Side-chain swaps in a nanobody against a dienelactone hydrolase domain

A surface of strands and glycine-rich loops poses a mixed chemical problem: a binder must cover exposed nonpolar groups while leaving the charges and backbone beside them in touch with water or polar partners. The target here, a dienelactone hydrolase domain-containing protein from Sphingomonadales, presents such a surface. All structures and outcomes below are computed, and real binding may differ.

Target sequence: MNDTGGGEPYAYFHGTKALLGELFRPRLQPNGRVVLVIHEADGIGGNVRRHCHKLADLGYTALAADMHGNGEPLEGEAMRRALDEFRKHPDLVRGRVRAGFDALLSVTGVNPAASAAIGFCFGGFAALELARSGAEIAAVASFHGLLTTARPAQTGGVNARIAVFTGARDPLVPHEDVAAFQREMMQAQAQWQLTTYGDARHSFTNEDVDRLGDARMAYDAAAHRLSWRALIDFLDLSLASQSII

Starting nanobody: EVQLLESGGGEVQPGGSLRLSCAASGFTVSDNVMSWYRQAPGKQREWVSTIRPSGIINYAESVKGRFTISRDNAKNTLYLQMSSLRAEDTAVYYCAAILLKRIKPVPVGNPENVYWGQGTLVTVKP

Computed backbone of the complex, before any changes:
């Protein structure tokens, strides 16, 4: 009878836009650290929920952010329009992610020095946009996310440490975009790292992605395991230890 | 007007079972996010379980495998079947709703977008 579904529903706002995130609390050993988790193109789904549970099992409090509104997934043309609007308008996507980050800090009371944001696919792009915005957050990580942006980071404008995990066979993230990202991070004088997995395609962390039958995407168990271990070490290095009050 | 009326609480021996009901009016249960919460004496209110319009269900880790959330759309009623009850399950249990088309802008950290019932007491005897 066990259900591996979503977390605790948590309503918040970006301006007048109603958002319905999902909160995942550790039961046994809270570590005093918090992670915003940003969903793939269609909304909060199984892959984000699985990774939120993994974080909660390690003592993190995780909030799955709602980028689309009312906790509703999108598909087809509505999904494409929403993603295009976020890609075209840095203030929109950055504000939308920041609303989730602010909600996470408010519900937990945790200092931003003990906070991170991570994301998958679209959510990887969105997490990087939060970092580019100069948010006071300790760390940001992107898994198989788009690396280009309509508004590159300015010199001194990135406060977060940044980790990028990308697949060398990901046609959505070509080598030219990886090189451009590296140049942007160097120009911004950001603290950053990037790992490329030689055989991985788009969505390599998503155990369900092969059901889509899309040759651009494939689950890669080795890349998933290695990138997740690297993420956990990156968070441990980057986030402050905070007393649990 | 939105109303949530819990019932089915009472005293039970350890290992026993109870079924809680929440009769809803003023909205459709199957169209909205429905939850159970509980509050033990001297403690903060604690999330127990949620069922969404899509049918997606989740449980707090402390109750997983022992509690089952369900709904009856014909009766517009939410249920919580509790089994293998323990002393630490003693609490006032609250039915809660987030009405997806009525979410309002409020200060962050204020749960004003949640509609609450009055609660029903569950006591698990030592």
């Amino acid at each position: 009878m066990n259900d591996t579904g979503g977390g605790e529903p948590y309503a918040y706002f970006h301006g007048t836009k109603a958002l319905l995130g999902e909160l995942f609390r550790p039961r046994l050993q809270p570590n005093g650290r918090v992670v915003l988790v940003i969903h793939e193109a269609d909304g909060i789904g199984g892959n984000v929920r699985r990774h939120c549970h993994k974080l909660a099992d390690l003592g993190y409090t995780a909030l799955a952010a709602d980028m689309h509104g009312n906790g509703e997934p999108l598909e087809g043309e509505a999904m494409r329009r929403a993603l295009d609007e976020f890609r075209k308008h840095p203030d929109l996507v950055r504000g939308r992610v920041r609303a989730g980050f602010d909600a996470l800090l408010s519900v937990t009371g945790v200092n931003p020095a003990a906070s991170a944001a991570i994301g998958f696919c679209f959510g990887g792009f969105a997490a990087l946009e939060l970092a580019r915005s100069g948010a006071e957050i300790a760390a940001v990580a992107s898994f198989h996310g788009l690396l280009t942006t309509a508004r590159p980071a300015q010199t001194g404008g990135v406060n977060a440490r940044i980790a990028v995990f990308t697949g060398a066979r990901d046609p959505l993230v070509p080598h030219e975009d990886v090189a451009a990202f590296q140049r942007e991070m160097m120009q911004a004088q950001a603290q950053w790292q990037l790992t490329t997995y030689g055989d991985a395609r788009h969505s390599f962390t998503n155990e369900d992605v092969d059901r889509l039958g899309d040759a651009r995407m494939a689950y890669d168990a080795a890349a998933h395991r290695l990138s997740w271990r690297a993420l956990i070490d990156f968070l441990d290095l980057s986030l402050a230890s905070q007393s649990i009050i | 007007e939105v109303q949530l009326l819990e019932s089915g609480g009472g005293e039970v021996q350890p290992g026993g079972s109870l079924r809680l009901s929440c009769a809803a009016s003023g909205f459709t249960v199957s169209d909205n996010v429905m939850s159970w919460y509980r509050q033990a004496p001297g403690k903060q209110r604690e999330w127990v379980s949620t069922i969404r319009p899509s049918g997606i269900i989740n449980y707090a880790e402390s109750v997983k495998g022992r509690f089952t959330i369900s709904r009856d759309n014909a009766k517009n009623t939410l249920y919580l079947q509790m089994s293998s009850l323990r002393a630490e399950d003693t609490a006032v249990y609250y039915c809660a709703a987030i009405l997806l088309k009525r979410i309002k802008p409020v200060p962050v950290g204020n749960p004003e977008n949640v509609y609450w019932g009055q609660g029903t007491l569950v006591t698990v005897k030592p």

Numbering is sequential along each chain, not by an antibody scheme. Initially, binder V33, T50 and I98, one from each binding loop (CDR), surround target P9. Framework Y37 and W47 meet target E8, while binder I103 and P105 cover target F13. Every swap is made in the binder and judged against the working design, the best so far.

In round 1, the L100→I variant's predicted binding parallels that of the working design. In CDR3, leucine grazes target L20 and N70, and isoleucine grazes only N70. Such marginal contact probably leaves little for a change in branching to affect. L100 stays.

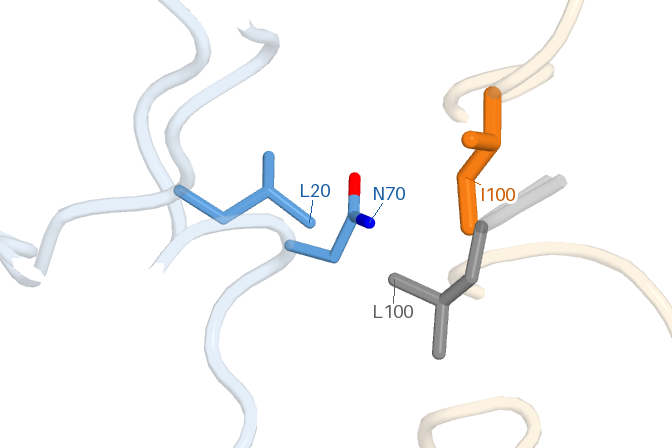
L100→I near target L20 and N70, with the old side chain gray, the new one orange and target residues blue. Only one of the repeated predictions is pictured each time, with dashes for its possible hydrogen bonds; some don't hold up in repeat predictions, and the text doesn't count them.

When it comes to R52→N + L100→G in round 2, predicted binding gets worse. R52 in CDR2 had a salt bridge to target E22, which neutral asparagine cannot make, and glycine removes the lightly contacting leucine side chain. The variant cannot be placed reliably, so the cause is uncertain. Neither swap is kept.

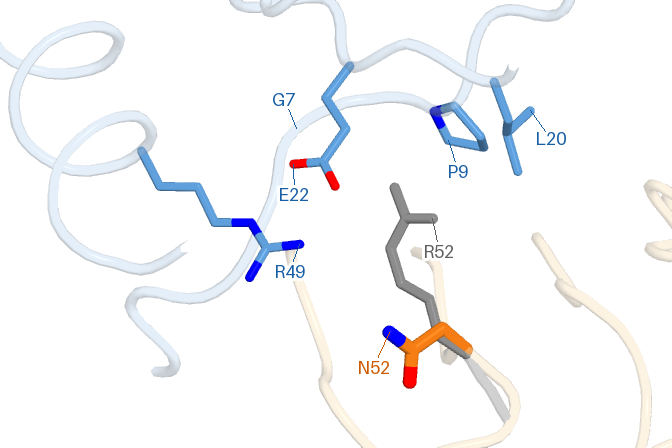
R52→N, overlaid on the earlier pose, near target P9, E22 and R49.

Round 3 brings S35→Y + R52→Y: modelled binding deteriorates sharply. S35 in CDR1 only brushed target P9, and a tyrosine might crowd it, while the other tyrosine removes the charge facing target E22. With no dependable structure, both explanations are inferences. The pair is dropped.

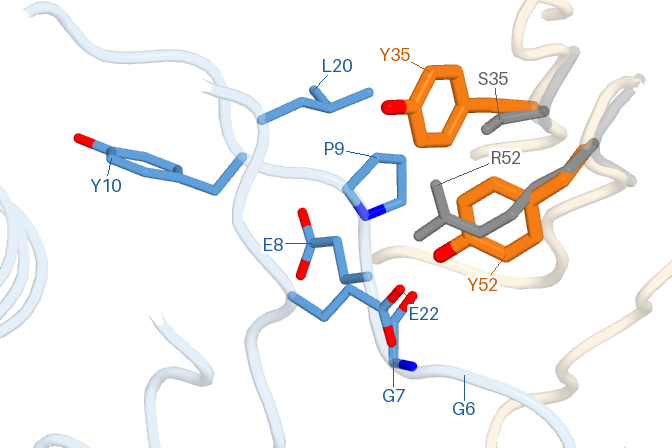
S35→Y + R52→Y, overlaid on the earlier pose, near target E8, P9 and E22.

For V108→I in round 4, expected affinity shows no real departure from the working design. Either side chain at this CDR3 position rests against target S106, so the extra carbon seems to add little. V108 remains.

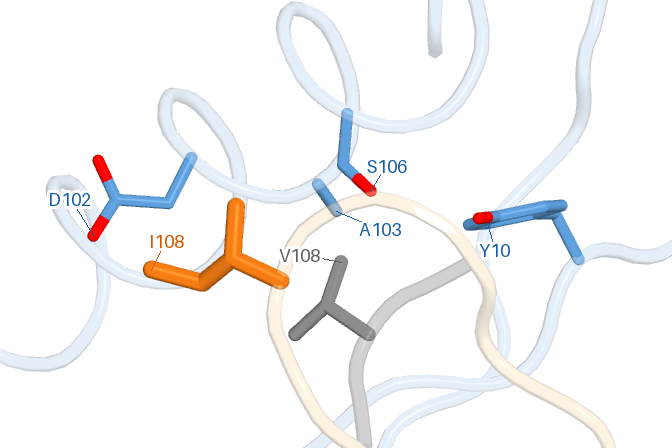
V108→I near target Y10, D102, A103 and S106.

The I57→K variant of round 5 is predicted to bind about as well as the working design. This CDR2 isoleucine skims target D3. Lysine could in principle pair with that acid, but it finds no lasting contact and is not adopted.

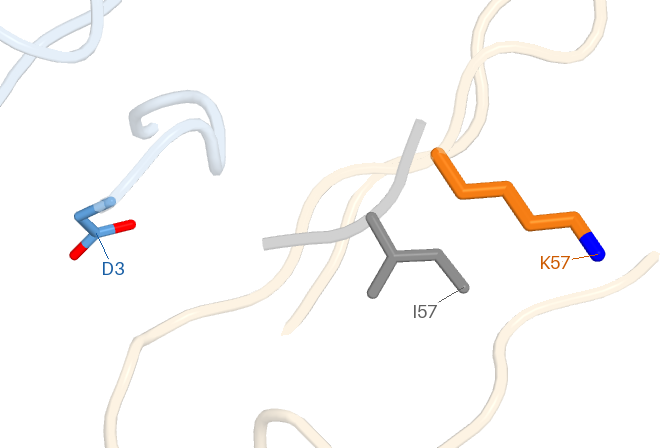
I57→K near target D3.

With R52→H + N58→D in round 6, computed binding gets much worse. R52 paired with target E22, and N58, also in CDR2, lay against target G6. Trading arginine for mostly neutral histidine while adding an acid may suit this acidic neighborhood poorly, though no trustworthy pose emerges to confirm it. Both are discarded.

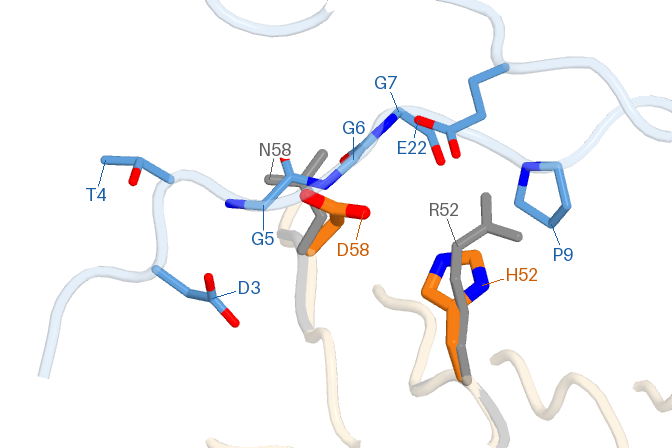
R52→H + N58→D, overlaid on the earlier pose, near target D3, G6 and E22.

Round 7 tries I98→V + G109→L, both in CDR3: predicted binding deteriorates greatly. Valine shortens a side chain that pressed on target P9, and leucine adds bulk where glycine just reached target Y10 and S106. Either could hurt, but the new contacts are unresolved. The working design stands.

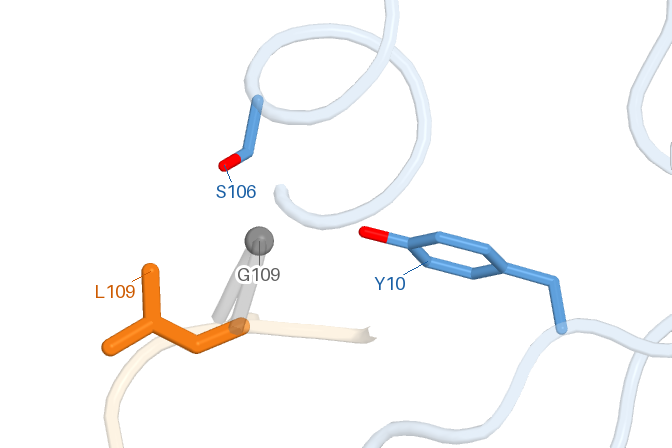
G109→L near target Y10 and S106.

For V33→L + S35→W in round 8, the affinity prediction is a decline. Both CDR1 residues faced target P9, V33 closely and S35 faintly. Enlarging them together may overfill the space around the proline ring, although the variant's placement is uncertain. Neither carries forward.

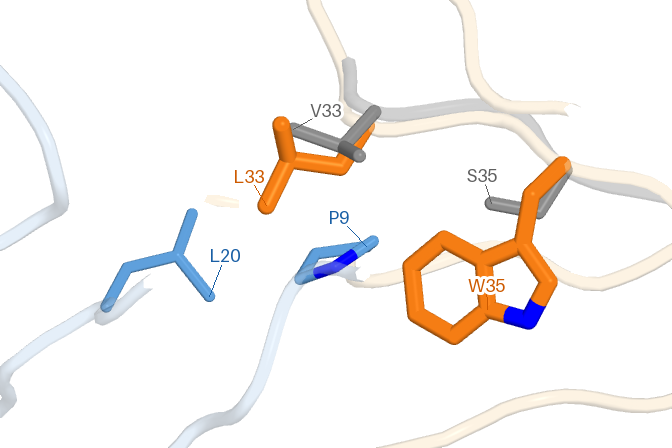
V33→L + S35→W, overlaid on the earlier pose, near target P9 and L20.

In round 9, the I56→R + I103→L variant far outperforms the working design in predicted binding. I56 in CDR2 had no steady partner, whereas arginine approaches R49 on a target helix, a like charge that would ordinarily repel it. In CDR3, leucine covers target F13 and A18 as isoleucine did, perhaps fitting these nonpolar strand residues better. The contacts do not explain so large a gain, and neither swap can be credited alone. Both enter the working design.

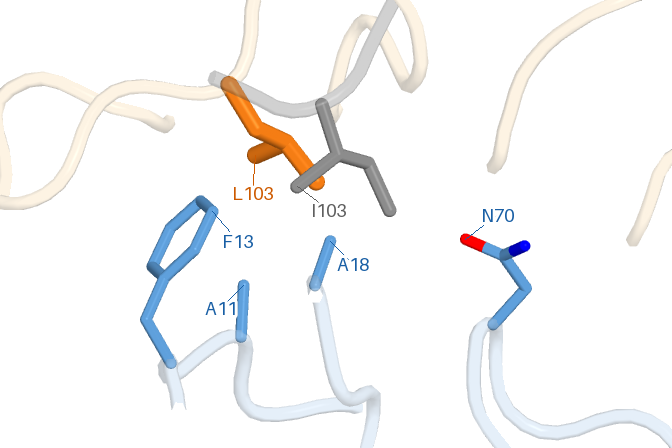
I103→L near target A11, F13, A18 and N70.

As for R52→P + N58→R in round 10, modelled binding stays about where it was. Proline gives up the salt bridge to target E22, while R58 keeps the contact with target G6 and comes near positive target R49. The bridge from position 52 thus appears dispensable in this combination. The pair is not kept.

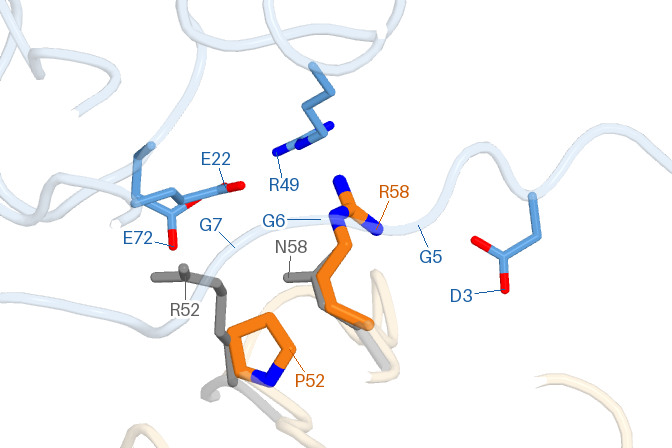
R52→P + N58→R near target G6, E22 and R49.

Round 11 pairs R56→F + N58→R: predicted binding falls steeply. Phenylalanine removes a charge near target R49 and leans on target M1. R58 still touches target G6 and adds a salt bridge to E22, while binder K64 reaches target T4. However, binder R52 and R58 now both sit near target R49. That repulsion, or the loss of R56, may outweigh the added contacts. Both swaps are dropped.

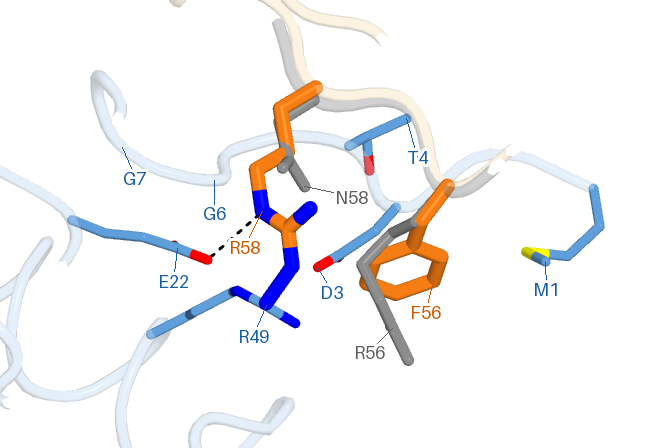
R56→F + N58→R near target M1, G6, E22 and R49.

For S54→Y + P105→L in round 12, expected affinity shows a large decline. Tyrosine gives a previously unengaged CDR2 position a contact with target E72, and leucine meets target F13 as proline did. These contacts do not account for the loss. Proline's ring may help hold CDR3 in shape, but that swap is not tested alone. S54 and P105 stay.

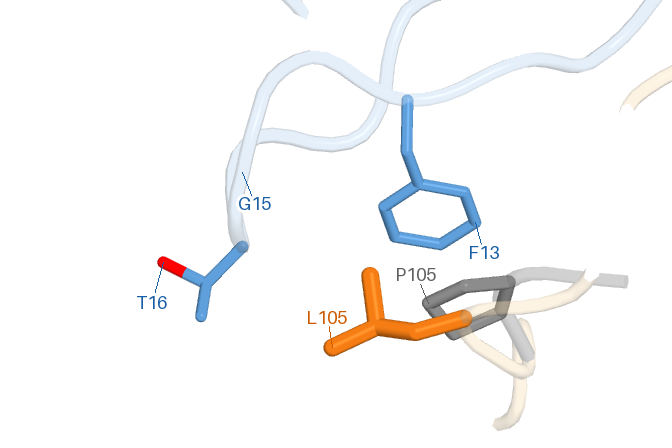
P105→L near target F13, G15 and T16.

The T50→P + G109→A variant of round 13 is predicted to underperform the working design by a wide margin. T50 sat against target P9, and G109 grazed target S106. No reliable complex results, but the backbone is a plausible cause: proline removes an amide hydrogen, and alanine disfavors conformations open to glycine. Neither is retained.

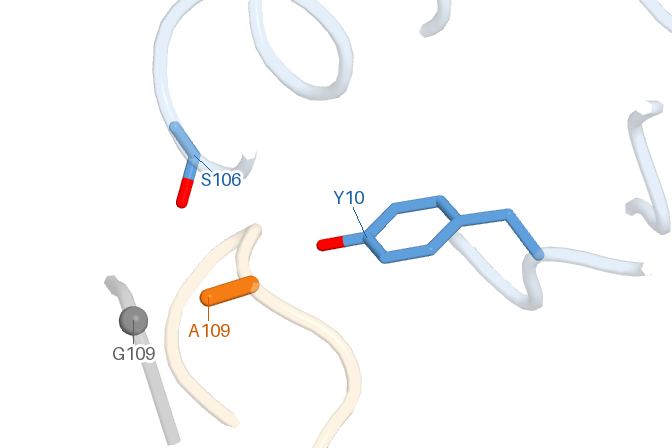
G109→A, overlaid on the earlier pose, near target Y10 and S106.

With S35→L + I57→K in round 14, computed binding gets worse. Leucine makes fuller contact with target P9 than serine did, but binder I98 loses its own contact there. Lysine again gives up the faint touch on target D3. Since I57→K alone was neutral in the starting design, leucine displacing I98 is the likelier cause. The working design is unchanged.

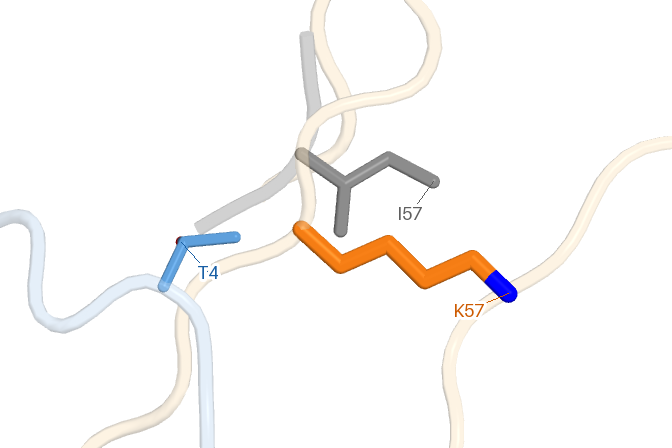
I57→K near target T4.

Round 15 brings E112→P: predicted binding improves. The CDR3 glutamate had no settled contact, whereas proline lies against target Y10 and A11, and binder R56 now also meets target T4. This lone swap earns the credit, plausibly by offering a nonpolar surface, stiffening the loop or removing a negative charge. It joins the working design.

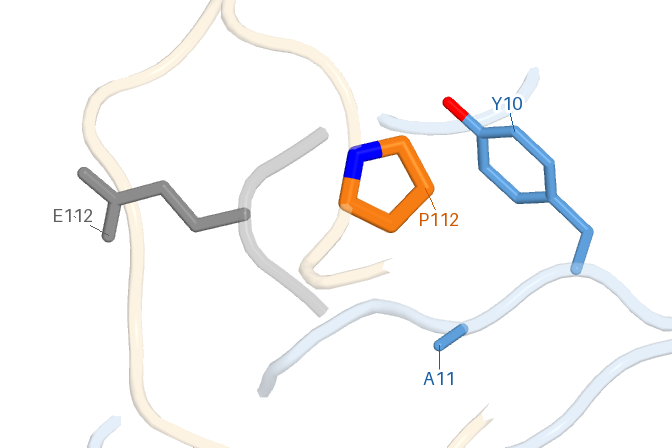
E112→P near target Y10 and A11, with the old binder overlaid on the new pose.

For S35→G + N58→D in round 16, the affinity prediction is an improvement. Glycine gives up serine's light touch on target P9, perhaps leaving its neighbors more room. N58 had by now formed a hydrogen bond to target T4; aspartate instead bonds to the backbone of target G6, still resting against that residue. A carboxylate suits the exposed amide groups of a glycine-rich loop. Binder R56 exchanges its packing on target T4 and a salt bridge it had acquired with E22 for a hydrogen bond to the T4 backbone, while binder I57 loses its backbone bond to T4. N58→D also appeared in the losing pair of round 6, so any benefit may depend on context. Both swaps are kept, with their shares unknown.

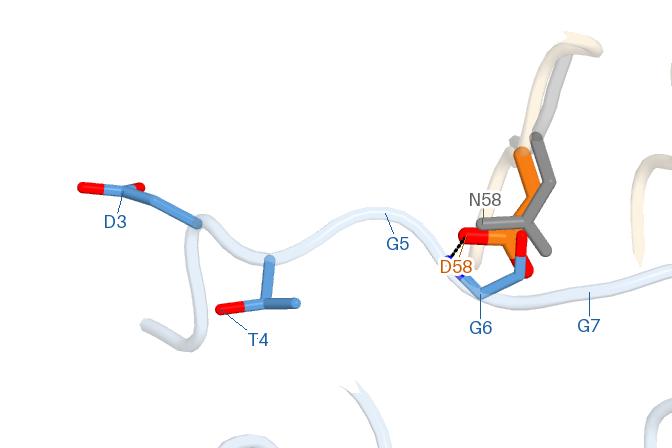
N58→D near target T4, G5, G6 and G7.

The best design overall carries S35→G + I56→R + N58→D + I103→L + E112→P. It is predicted to bind far better than the start, with a confidently modelled interface.

Final nanobody: EVQLLESGGGEVQPGGSLRLSCAASGFTVSDNVMGWYRQAPGKQREWVSTIRPSGRIDYAESVKGRFTISRDNAKNTLYLQMSSLRAEDTAVYYCAAILLKRLKPVPVGNPPNVYWGQGTLVTVKP

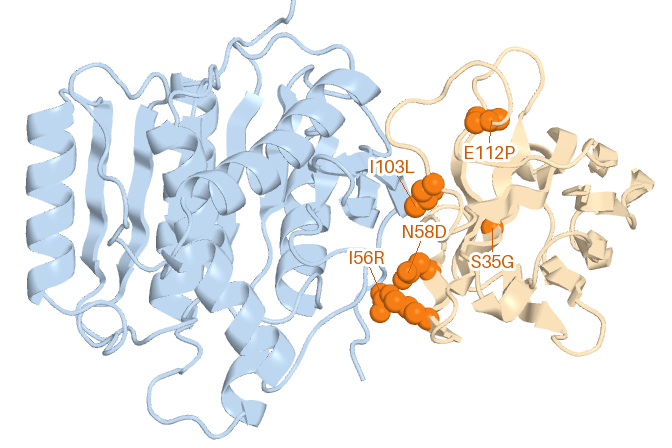
The final complex, with the target pale blue, the binder pale orange and side chains that differ from the start as orange spheres.

The predictions favor a binder that encloses target P9 with the moderate side chains of V33, T50 and I98, and covers target F13 with nonpolar L103 and P105. The framework contributes too: aromatic Y37 and W47 lie against target E8, the tyrosine supplying a hydrogen bond, and E61 contacts target R27. Proline is favored at binder position 112, although its contacts are not prominent in the final complex.

Along the target's glycine-rich loop, the predictions favor polar side chains that can bond to backbone, here R56 and D58, each introduced with another swap. Binder R52 supplies a positive partner for target E22, though one variant manages without it. The combinations to avoid are those that enlarge binder positions 35 or 109, and perhaps those that crowd both R52 and R58 against target R49, bearing in mind that this evidence comes from paired swaps. Added contacts alone do not ensure better predicted binding.